# Antibody Fv against a bacterial HEAT repeat domain-containing protein

The target is a HEAT repeat domain-containing protein from Bacteria: MAARLDWQRLCAVLEDLARRDWLHVDAMVAAYRAVVATVHPALLEERLERSSDPRLRRLALEALKRAVRPKEGWSTELRAKLTAYRSDPSPLVAGAAAYVFLPEG

The starting heavy chain (HC) and light chain (LC), each numbered sequentially: VH: QVQLVQSGAEVKKPGASVKVSCKVSGYTDDYYAIHWVRQAPGKGLEWMGGFYVGYDKAIYAQKFQGRVTMTEDTSTDTAYMELSSLRSEDTAVYYCATMMYFGPLPGTEDPWGQGTLVTVSS VL: QSVVTQPPSVSAAPGQKVTISCSGSSSNIGVVIVSWYQQLPGTAPKLLIYDSSQRPSGIPDRFSGSKSGTSATLGITGLQTGDEADYYCGTLDRSKNAEVFGGGTKLTVL

In silico complex, binder last:
């Protein structure tokens, strides 16, 4: 319960740092690791997928990949999200999404 | 913190098989890929395939399809690459390497194993 | 035969700058992120650049990466003798569904 509140506050801090142009990639990765240790990746993905900052959408893409359940693979919904990331206006996000390998094609 | 430690060097005869192990430690994530890349003496890097731990699935380079098997033992966090029907041109250093979907994590110092020399000679 | 190509060698003096190119196609570098690796003599490759332009922790900012069109470039400034190594680009080829490496570039610091 407390961890859930803390992670959403952490996302708000990252968004504020991004607006101020103070966001560094090391801080983003550290925050991501802390959140996914306590929160299901799908929640983080949904929280960040529409961020105005492409660095945060790149983080949402990472969370998307970890939301894929091993035995089910890429569901229709998860594939639709991946397709949207592959069309992201940022080459950072689109290029990383294009790198994602789909075992079934 | 992340370390990949490979099994020791091997000498094999043509027609034999070799199985190289790669112990992964220091990860906190359960989702990554283990890639196998080899390097013949004086040559460049050659991708052989990868095992995608989150999907429990191997994908092989076309050149090695039918001769290579890549697996992972989740109870020991150890990946394996087995190459059969060895030929002299398979003499190489074999590397395992992790690839996080996001790229290397902060504080990750060595995403490649130390390499395993496999020598194939009669 | 590598689907991405690199010059076989480059050289420059200590303190100078060098660039290493990696040429691919619309099925790989044109649509996919690029990584760069350094291989010092007798050692395993080490990741220098990921996501086309990002440095892992511990890699100094005199190493830089970029891509444009179907080509990627590794830049190294302030060359040191310890930078003598082989350098490889790597990416995914979407049409072959395979990871691909360039042929490697030997950097000599004179």
């Amino acid at each position: 319960m407390a961890a859930r509140l803390d992670w959403q506050r952490l996302c708000a801090v990252l968004e504020d740092l991004a607006r101020r142009d103070w966001l560094h990639v090391d801080a983003m990765v550290a925050a991501y690791r802390a959140v996914v240790a306590t929160v299901h990746p799908a929640l983080l993905e949904e929280r960040l997928e529409r961020s105005s900052d492409p660095r945060l959408r790149r983080l949402a893409l990472e969370a998307l990949k970890r939301a894929v359940r091993p035995k089910e693979g890429w569901s229709t919904e998860l594939r639709a999200k991946l397709t949207a990331y592959r069309s992201d206006p940022s080459p950072l996000v689109a290029g990383a999404a294009a790198y994602v390998f789909l075992p079934e094609g | 913190q992340v370390q990949l430690v490979q099994s020791g060097a091997e000498v094999k005869k043509p027609g034999a098989s070799v199985k190289v192990s790669c112990k992964v430690s220091g990860y906190t994530d359960d989702y990554y890929a283990i890639h196998w890349v080899r390097q013949a003496p004086g040559k460049g890097l050659e991708w052989m395939g990868g095992f995608y731990v989150g999907y429990d699935k191997a994908i092989y380079a076309q050149k090695f399809q039918g001769r290579v098997t890549m697996t992972e033992d989740t109870s020991t966090d150890t990946a394996y690459m087995e190459l059969s029907s060895l030929r002299s041109e398979d003499t190489a250093v074999y590397y395992c390497a992790t690839m996080m979907y996001f790229g290397p994590l902060p504080g990750t110092e060595d995403p490649w194993g130390q390499g395993t020399l496999v020598t194939v000679s009669s | 035969q590598s689907v991405v190509t690199q010059p076989p060698s480059v050289s420059a003096a200590p303190g100078q700058k060098v660039t290493i190119s990696c040429s691919g196609s619309s099925s790989n570098i044109g649509v996919v992120i690029v990584s760069w690796y350094q291989q010092l003599p007798g050692t395993a490759p080490k990741l220098l650049i990921y996501d086309s332009s990002q440095r892992p922790s511990g890699i100094p900012d005199r190493f830089s990466g970029s891509k444009s069109g179907t080509s990627a470039t590794l830049g190294i400034t302030g060359l040191q003798t310890g930078d003598e190594a082989d350098y490889y680009c790597g990416t995914l080829d979407r049409s072959k569904n395979a990871e691909v490496f360039g042929g490697g570039t030997k950097l000599t610091v004179l």

All structures and binding outcomes here are computed predictions, with no affinity measurements behind them.

## HC CDR3 and CDR1

Design 1 makes HC F102A, and predicted affinity is about the same. HC Phe102 lies against the target's Arg58, Leu59 and Glu62 (residues without HC or LC are always the target's), while alanine keeps no lasting contact. Elsewhere, HC Val53 reaches Pro70 and LC Asp51 leaves Leu92. The ring seems to add little in this pose, and the starting design remains the incumbent.

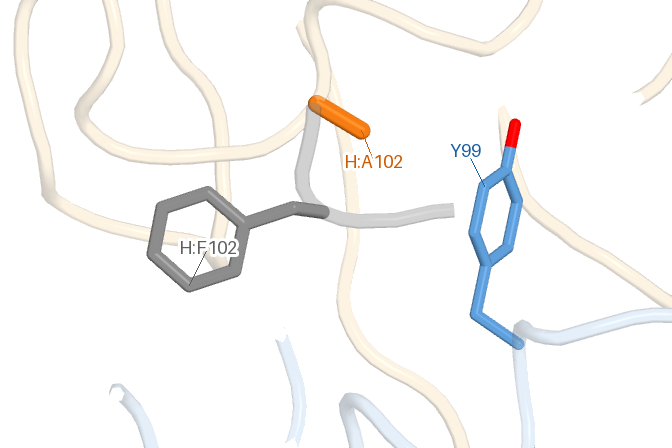
HC F102A near target Tyr99, with the old binder overlaid on the new pose, the old side chain gray, the new one orange and target residues blue. Only one of the repeated predictions is pictured each time, with dashes for its possible hydrogen bonds; the text follows the consensus of the predictions, so the two can differ.

Design 2 introduces HC M100D, which gives higher predicted affinity. The methionine only grazes Arg66, whereas the aspartate hydrogen-bonds to Lys65 through its own backbone. A negative charge plausibly also suits these basic neighbours better than a hydrophobic chain does. This design becomes the incumbent.

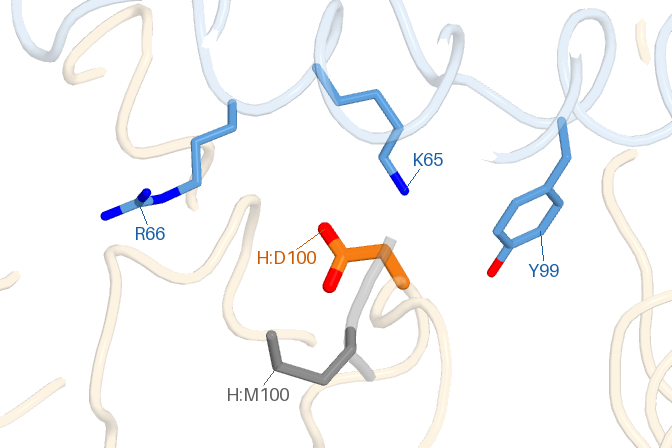
HC M100D with target Lys65, Arg66 and Tyr99.

Design 3 adds HC Y31R in CDR1, and predicted affinity is higher. The tyrosine has no consistent partner, but arginine rests against Arg66 and hydrogen-bonds to the backbone of Arg66 and Val68. Backbone carbonyls near a helix end are good acceptors for arginine, which may outweigh the like charge of Arg66.

The pose also shifts. HC Tyr55 trades Trp74 for Pro70, HC Phe102 trades Arg58 for Val100, HC Lys57 bonds to the Pro103 backbone, and HC Asp100 loses its bond to Lys65. The mutation is carried forward.

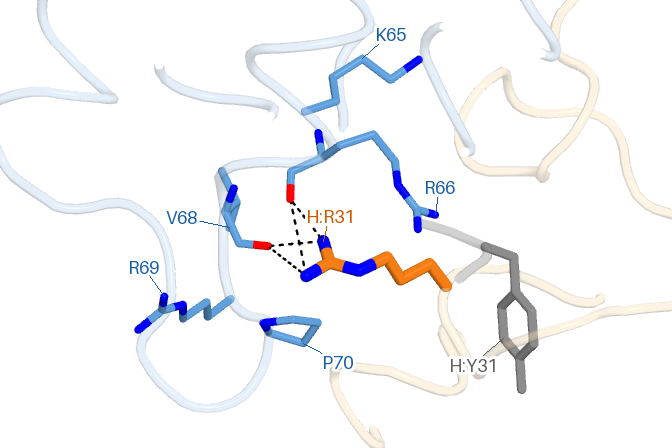
HC Y31R with target Lys65, Arg66, Val68, Arg69 and Pro70.

Design 4 tries HC T108S in CDR3, with no real change in predicted affinity. Neither side chain holds on to the target, so removing a methyl group probably matters little. The incumbent stays.

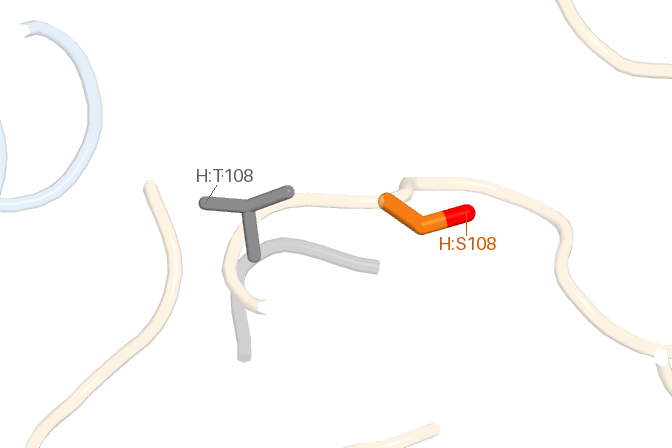
HC T108S, with the old binder overlaid on the new pose and no target residue close enough to draw.

## Contacts around Arg58, Arg66 and Phe101

Design 5 combines HC D29N, HC R31Y and LC D51Q, and predicted affinity is far lower. HC Asp29 gives up its salt bridge to Arg66 for an asparagine touching Val36. Tyrosine at HC 31 meets Pro70 but lacks arginine's bonds to the target backbone. LC Gln51 retains the Tyr32 hydrogen bond and Leu92 contact, but loses the salt bridge to Arg58.

HC Asp100 gains a salt bridge to Lys65, while LC Tyr50 leaves Tyr32. The lost polar contacts probably account for the drop, though no single mutation can be blamed. None is kept.

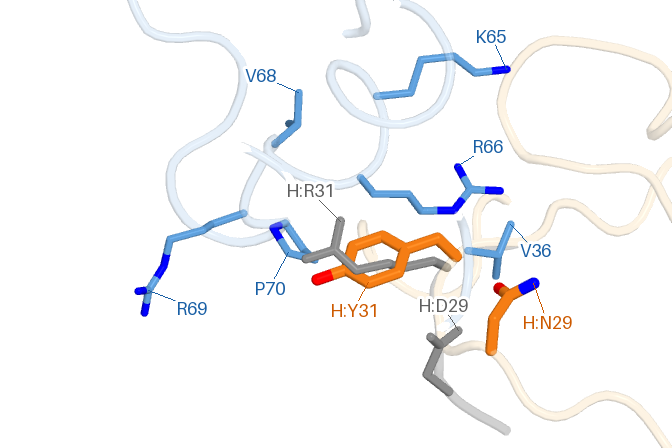
HC R31Y and HC D29N with target Val36, Lys65, Arg66, Val68 and Pro70.

With HC D29M, HC G54W and LC Y50V, design 6 has much lower predicted affinity than the incumbent. Methionine cannot replace the salt bridge to Arg66, and the short valine loses the tyrosine's contact with Tyr32. Tryptophan leans on Pro70, which glycine only brushes.

HC Ile59 gains Pro103 and LC Asn97 gains Phe101, but HC Tyr55 leaves Pro70, and the bonds from HC Arg31 to Val68 and HC Lys57 to Pro103 disappear. New hydrophobic contact apparently fails to cover these losses, and the set is discarded.

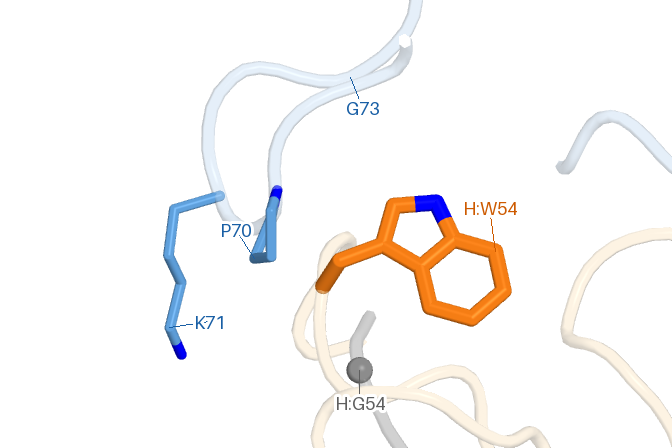
HC G54W with target Pro70, Lys71 and Gly73.

Design 7 carries HC Y52P, LC S52N and LC K96R, and its predicted affinity is higher. HC Tyr52 contacts Phe101, whereas proline nestles against Phe101, Leu102 and Pro103. Neither LC position engages the target before or after.

The pose moves, bringing HC Asp30 and HC Arg31 onto Pro70 and HC His35 onto Phe101. HC Tyr55 leaves Pro70, HC Phe102 leaves Lys65, and HC Lys57 loses its Pro103 bond. A compact, rigid proline may let CDR2 sit closer to the target's tail, although its effect is not isolated. All three mutations enter the incumbent.

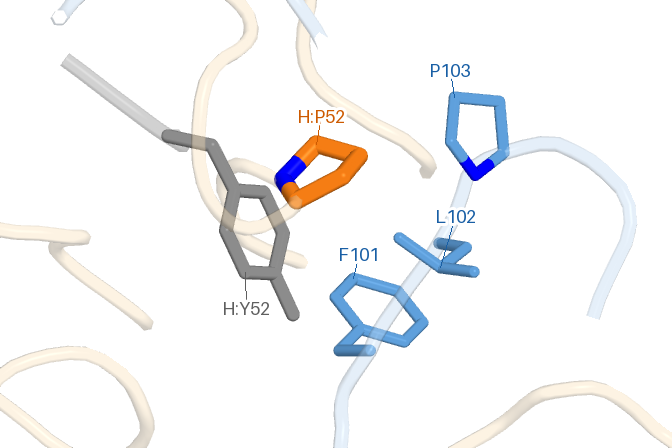
HC Y52P with target Phe101, Leu102 and Pro103, the old binder overlaid on the new pose.

## The HC loops and the Pro70 turn

Design 8 makes HC L105Y in CDR3, lowering predicted affinity. Leucine lightly touches Val36 and Glu62, and tyrosine finds no stable partner. HC Gly54 also loses its backbone bond to Glu72, and LC Tyr50 comes off Tyr32. The larger ring may disturb how the Fv sits, so leucine is retained.

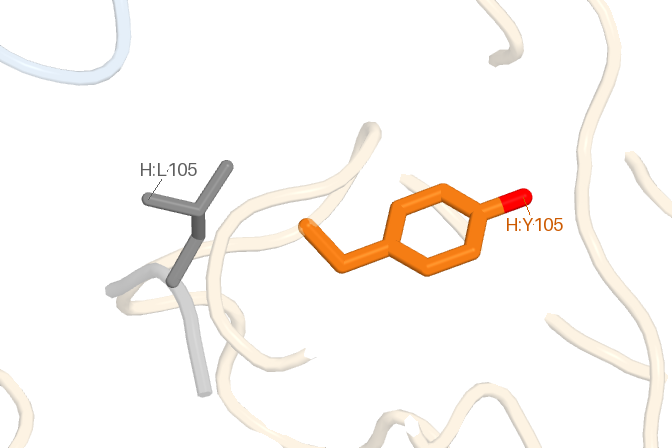
HC L105Y, with the old binder overlaid on the new pose and no target residue within drawing range.

Design 9 brings together HC G54P, LC V32I and LC S57R, and predicted affinity falls sharply. HC Gly54 bonds backbone to backbone with Lys71, Glu72 and Gly73. Proline, which has no amide hydrogen and little flexibility, merely sits against Pro70. LC Ile32 keeps the valine's contacts with Ala98 and Tyr99, and LC 57 stays marginal, near Asp26 and Val29 instead of Val29 and Arg33.

In the shifted pose, HC Tyr101 reaches Phe101 while HC His35 and HC Trp47 leave it, and HC Asp30 leaves Pro70. Losing the glycine is the likeliest cause, though it is not tested alone. The incumbent stands.

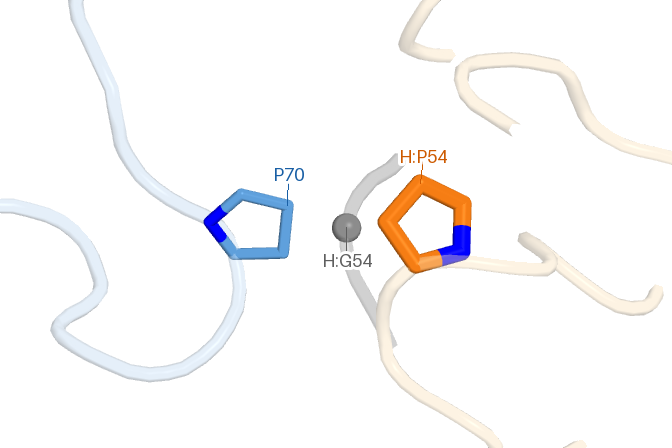
HC G54P with target Pro70, the old binder overlaid on the new pose.

For design 10, with HC R31D, HC D56P and LC R94P, predicted affinity is far lower. No reliable pose emerges, so only the old contacts can be described. HC Arg31 bonds to the backbone of Arg66 and Val68, which an aspartate side chain cannot do as a donor. HC Asp56 lies against Lys71, and LC Arg94 is near Arg86. The prolines could also distort their loops, but the cause is uncertain. Nothing is carried forward.

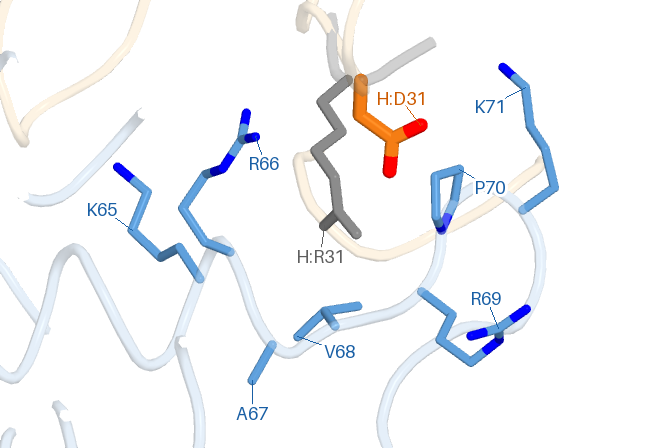
HC R31D with target Lys65 through Lys71, the variant overlaid on the earlier design's pose.

## LC CDR3 and CDR2

Design 11 tests LC R94I alone, and predicted affinity is lower. Isoleucine removes the like-charge pairing with Arg86 but only skims Ala98. Across the interface, HC Pro52 loses Leu102, and the backbone bonds from HC Val53 to Phe101 and HC Gly54 to Lys71 disappear. The local contacts do not explain these distant losses. Arginine stays.

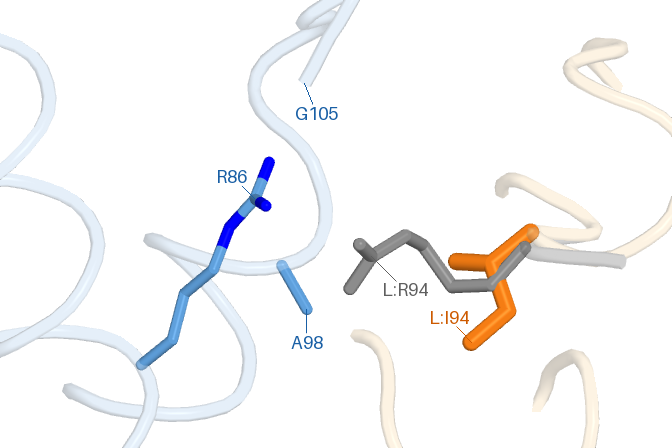
LC R94I with target Arg86, Ala98 and Gly105.

In design 12, LC R55W leaves predicted affinity essentially unchanged. Both side chains rest on Val25, suggesting that arginine's aliphatic stem serves about as well as an aromatic ring here. The incumbent is unchanged.

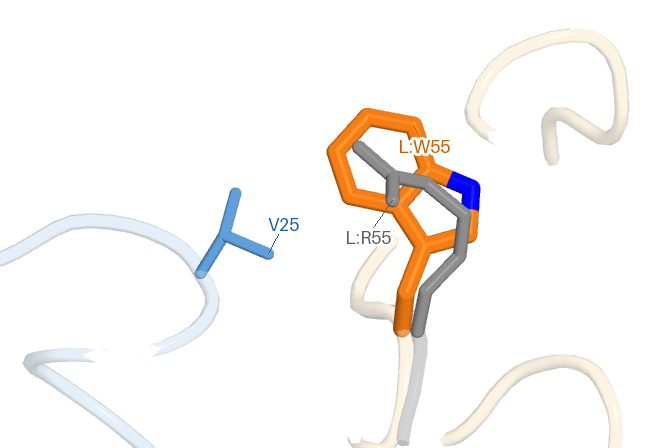
LC R55W with target Val25.

## The CDR2 loops and their neighbours

Design 13 makes HC V53W, HC D56S and LC L92M, and predicted affinity comes out lower. HC Val53 touches Val100 and uses its backbone to bond with Trp74 and Phe101. Tryptophan keeps the Trp74 bond but otherwise engages Lys65, through packing and a bond to its backbone. HC Ser56 loses the aspartate's Lys71 contact, while LC Met92 preserves the leucine's contacts with Tyr99 and Phe101.

LC Arg94 gains Ala98, but HC Asp30 and HC Arg31 leave Pro70, and HC Gly54 loses its Lys71 bond. The bulky ring may push CDR2 out of place, though the mutations cannot be separated. The set is dropped.

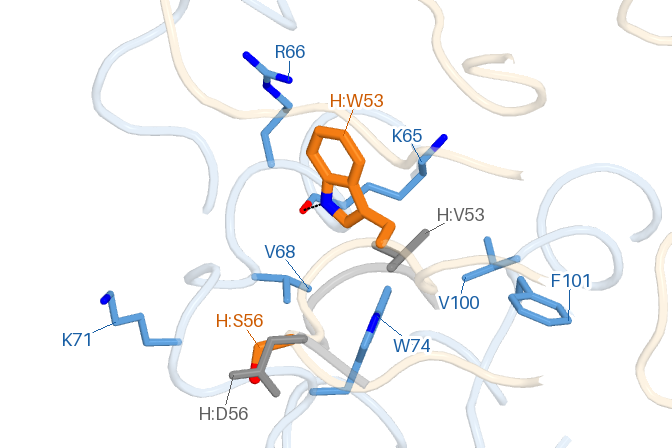
HC V53W and HC D56S with target Lys65, Lys71, Trp74, Val100 and Phe101.

Design 14 groups HC D29E, LC D51F and LC R94H, giving far lower predicted affinity. HC Glu29 forms a salt bridge with Arg66, which the incumbent's aspartate now hardly reaches. LC His94 escapes the like charge of Arg86, touches Ala98 and bonds to its backbone. LC Phe51 lies against Arg58 and Ala96, but forfeits the Arg58 salt bridge, Tyr32 hydrogen bond and Leu92 contact.

LC Asn97 gains Pro103, while HC Asp30 loses Pro70, HC His35 loses Phe101 and HC Gly54 loses its Lys71 bond. As in design 5, suspicion falls on the removal of LC Asp51, without proof. The incumbent holds.

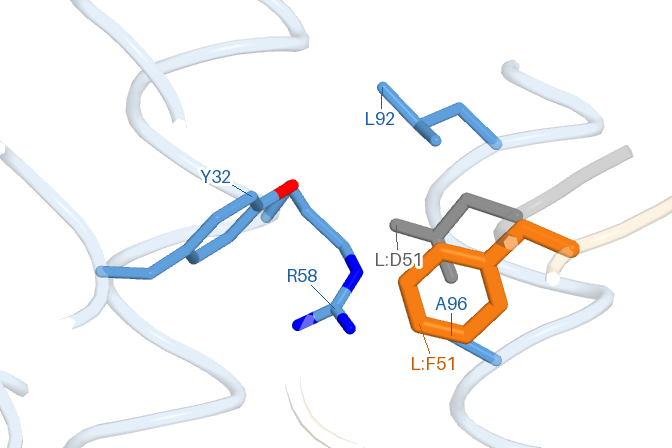
LC D51F with target Tyr32, Arg58, Leu92 and Ala96.

Design 15 introduces HC G50Y, and predicted affinity is much lower. Glycine scarcely meets Phe101, while tyrosine packs against it directly. However, HC Pro52 loses Phe101 and Leu102, and HC Asp30 loses Pro70, although HC Phe102 gains Lys65. The ring probably fills space that Phe101 needs, so glycine is kept.

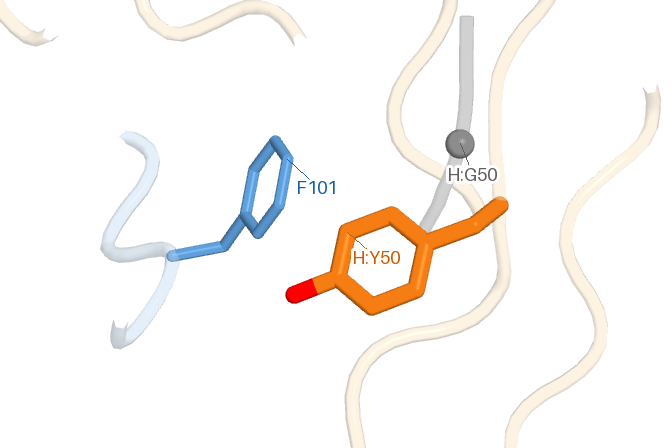
HC G50Y with target Phe101.

## The whole interface

Design 7 is the best overall, carrying HC Y31R, HC Y52P, HC M100D, LC S52N and LC K96R. Its predicted affinity is far higher than that of the starting design, and its interface is modelled with confidence.

Final sequence: VH: QVQLVQSGAEVKKPGASVKVSCKVSGYTDDRYAIHWVRQAPGKGLEWMGGFPVGYDKAIYAQKFQGRVTMTEDTSTDTAYMELSSLRSEDTAVYYCATMDYFGPLPGTEDPWGQGTLVTVSS VL: QSVVTQPPSVSAAPGQKVTISCSGSSSNIGVVIVSWYQQLPGTAPKLLIYDNSQRPSGIPDRFSGSKSGTSATLGITGLQTGDEADYYCGTLDRSRNAEVFGGGTKLTVL

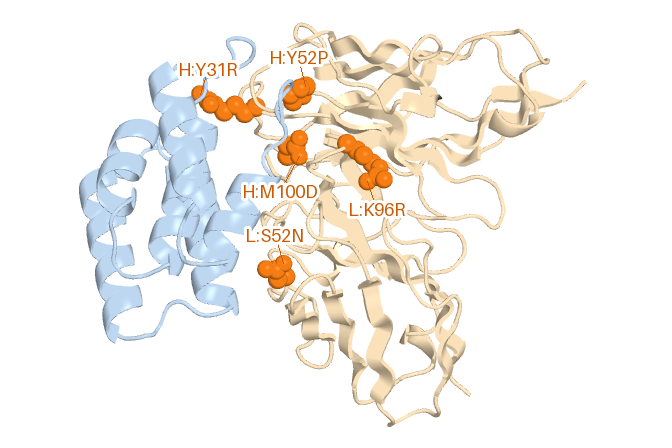
The final complex, with the target pale blue, the binder pale orange and side chains that differ from the start shown as orange spheres.

The predictions favor a hydrophobic cradle for the target's Phe101, built from HC His35, HC Trp47, HC Pro52, HC Ile59 and LC Leu92, with HC Gly50 leaving room. The neighbouring Tyr99 takes aliphatic packing from LC Val32, LC Ile33 and LC Leu92, plus a hydrogen bond from LC Glu99.

Along the stretch from Lys65 to Trp74, they favor hydrogen bonding that involves backbone atoms. That means a long donor such as arginine at HC 31, with valine at HC 53 and glycine at HC 54 lying close against the loop. Aspartate suits HC 100 beside Lys65, and appears to suit LC 51 between Arg58 and Tyr32. HC 108 and LC 55 tolerate the changes tried, as does HC 102 in the starting pose.

The predictions argue against tyrosine at HC 50 or HC 105, and against swapping LC Arg94 for isoleucine to relieve a like charge. On less direct evidence from combined mutations, they also disfavor bulk at HC 53, replacing HC Gly54 and neutralizing LC Asp51.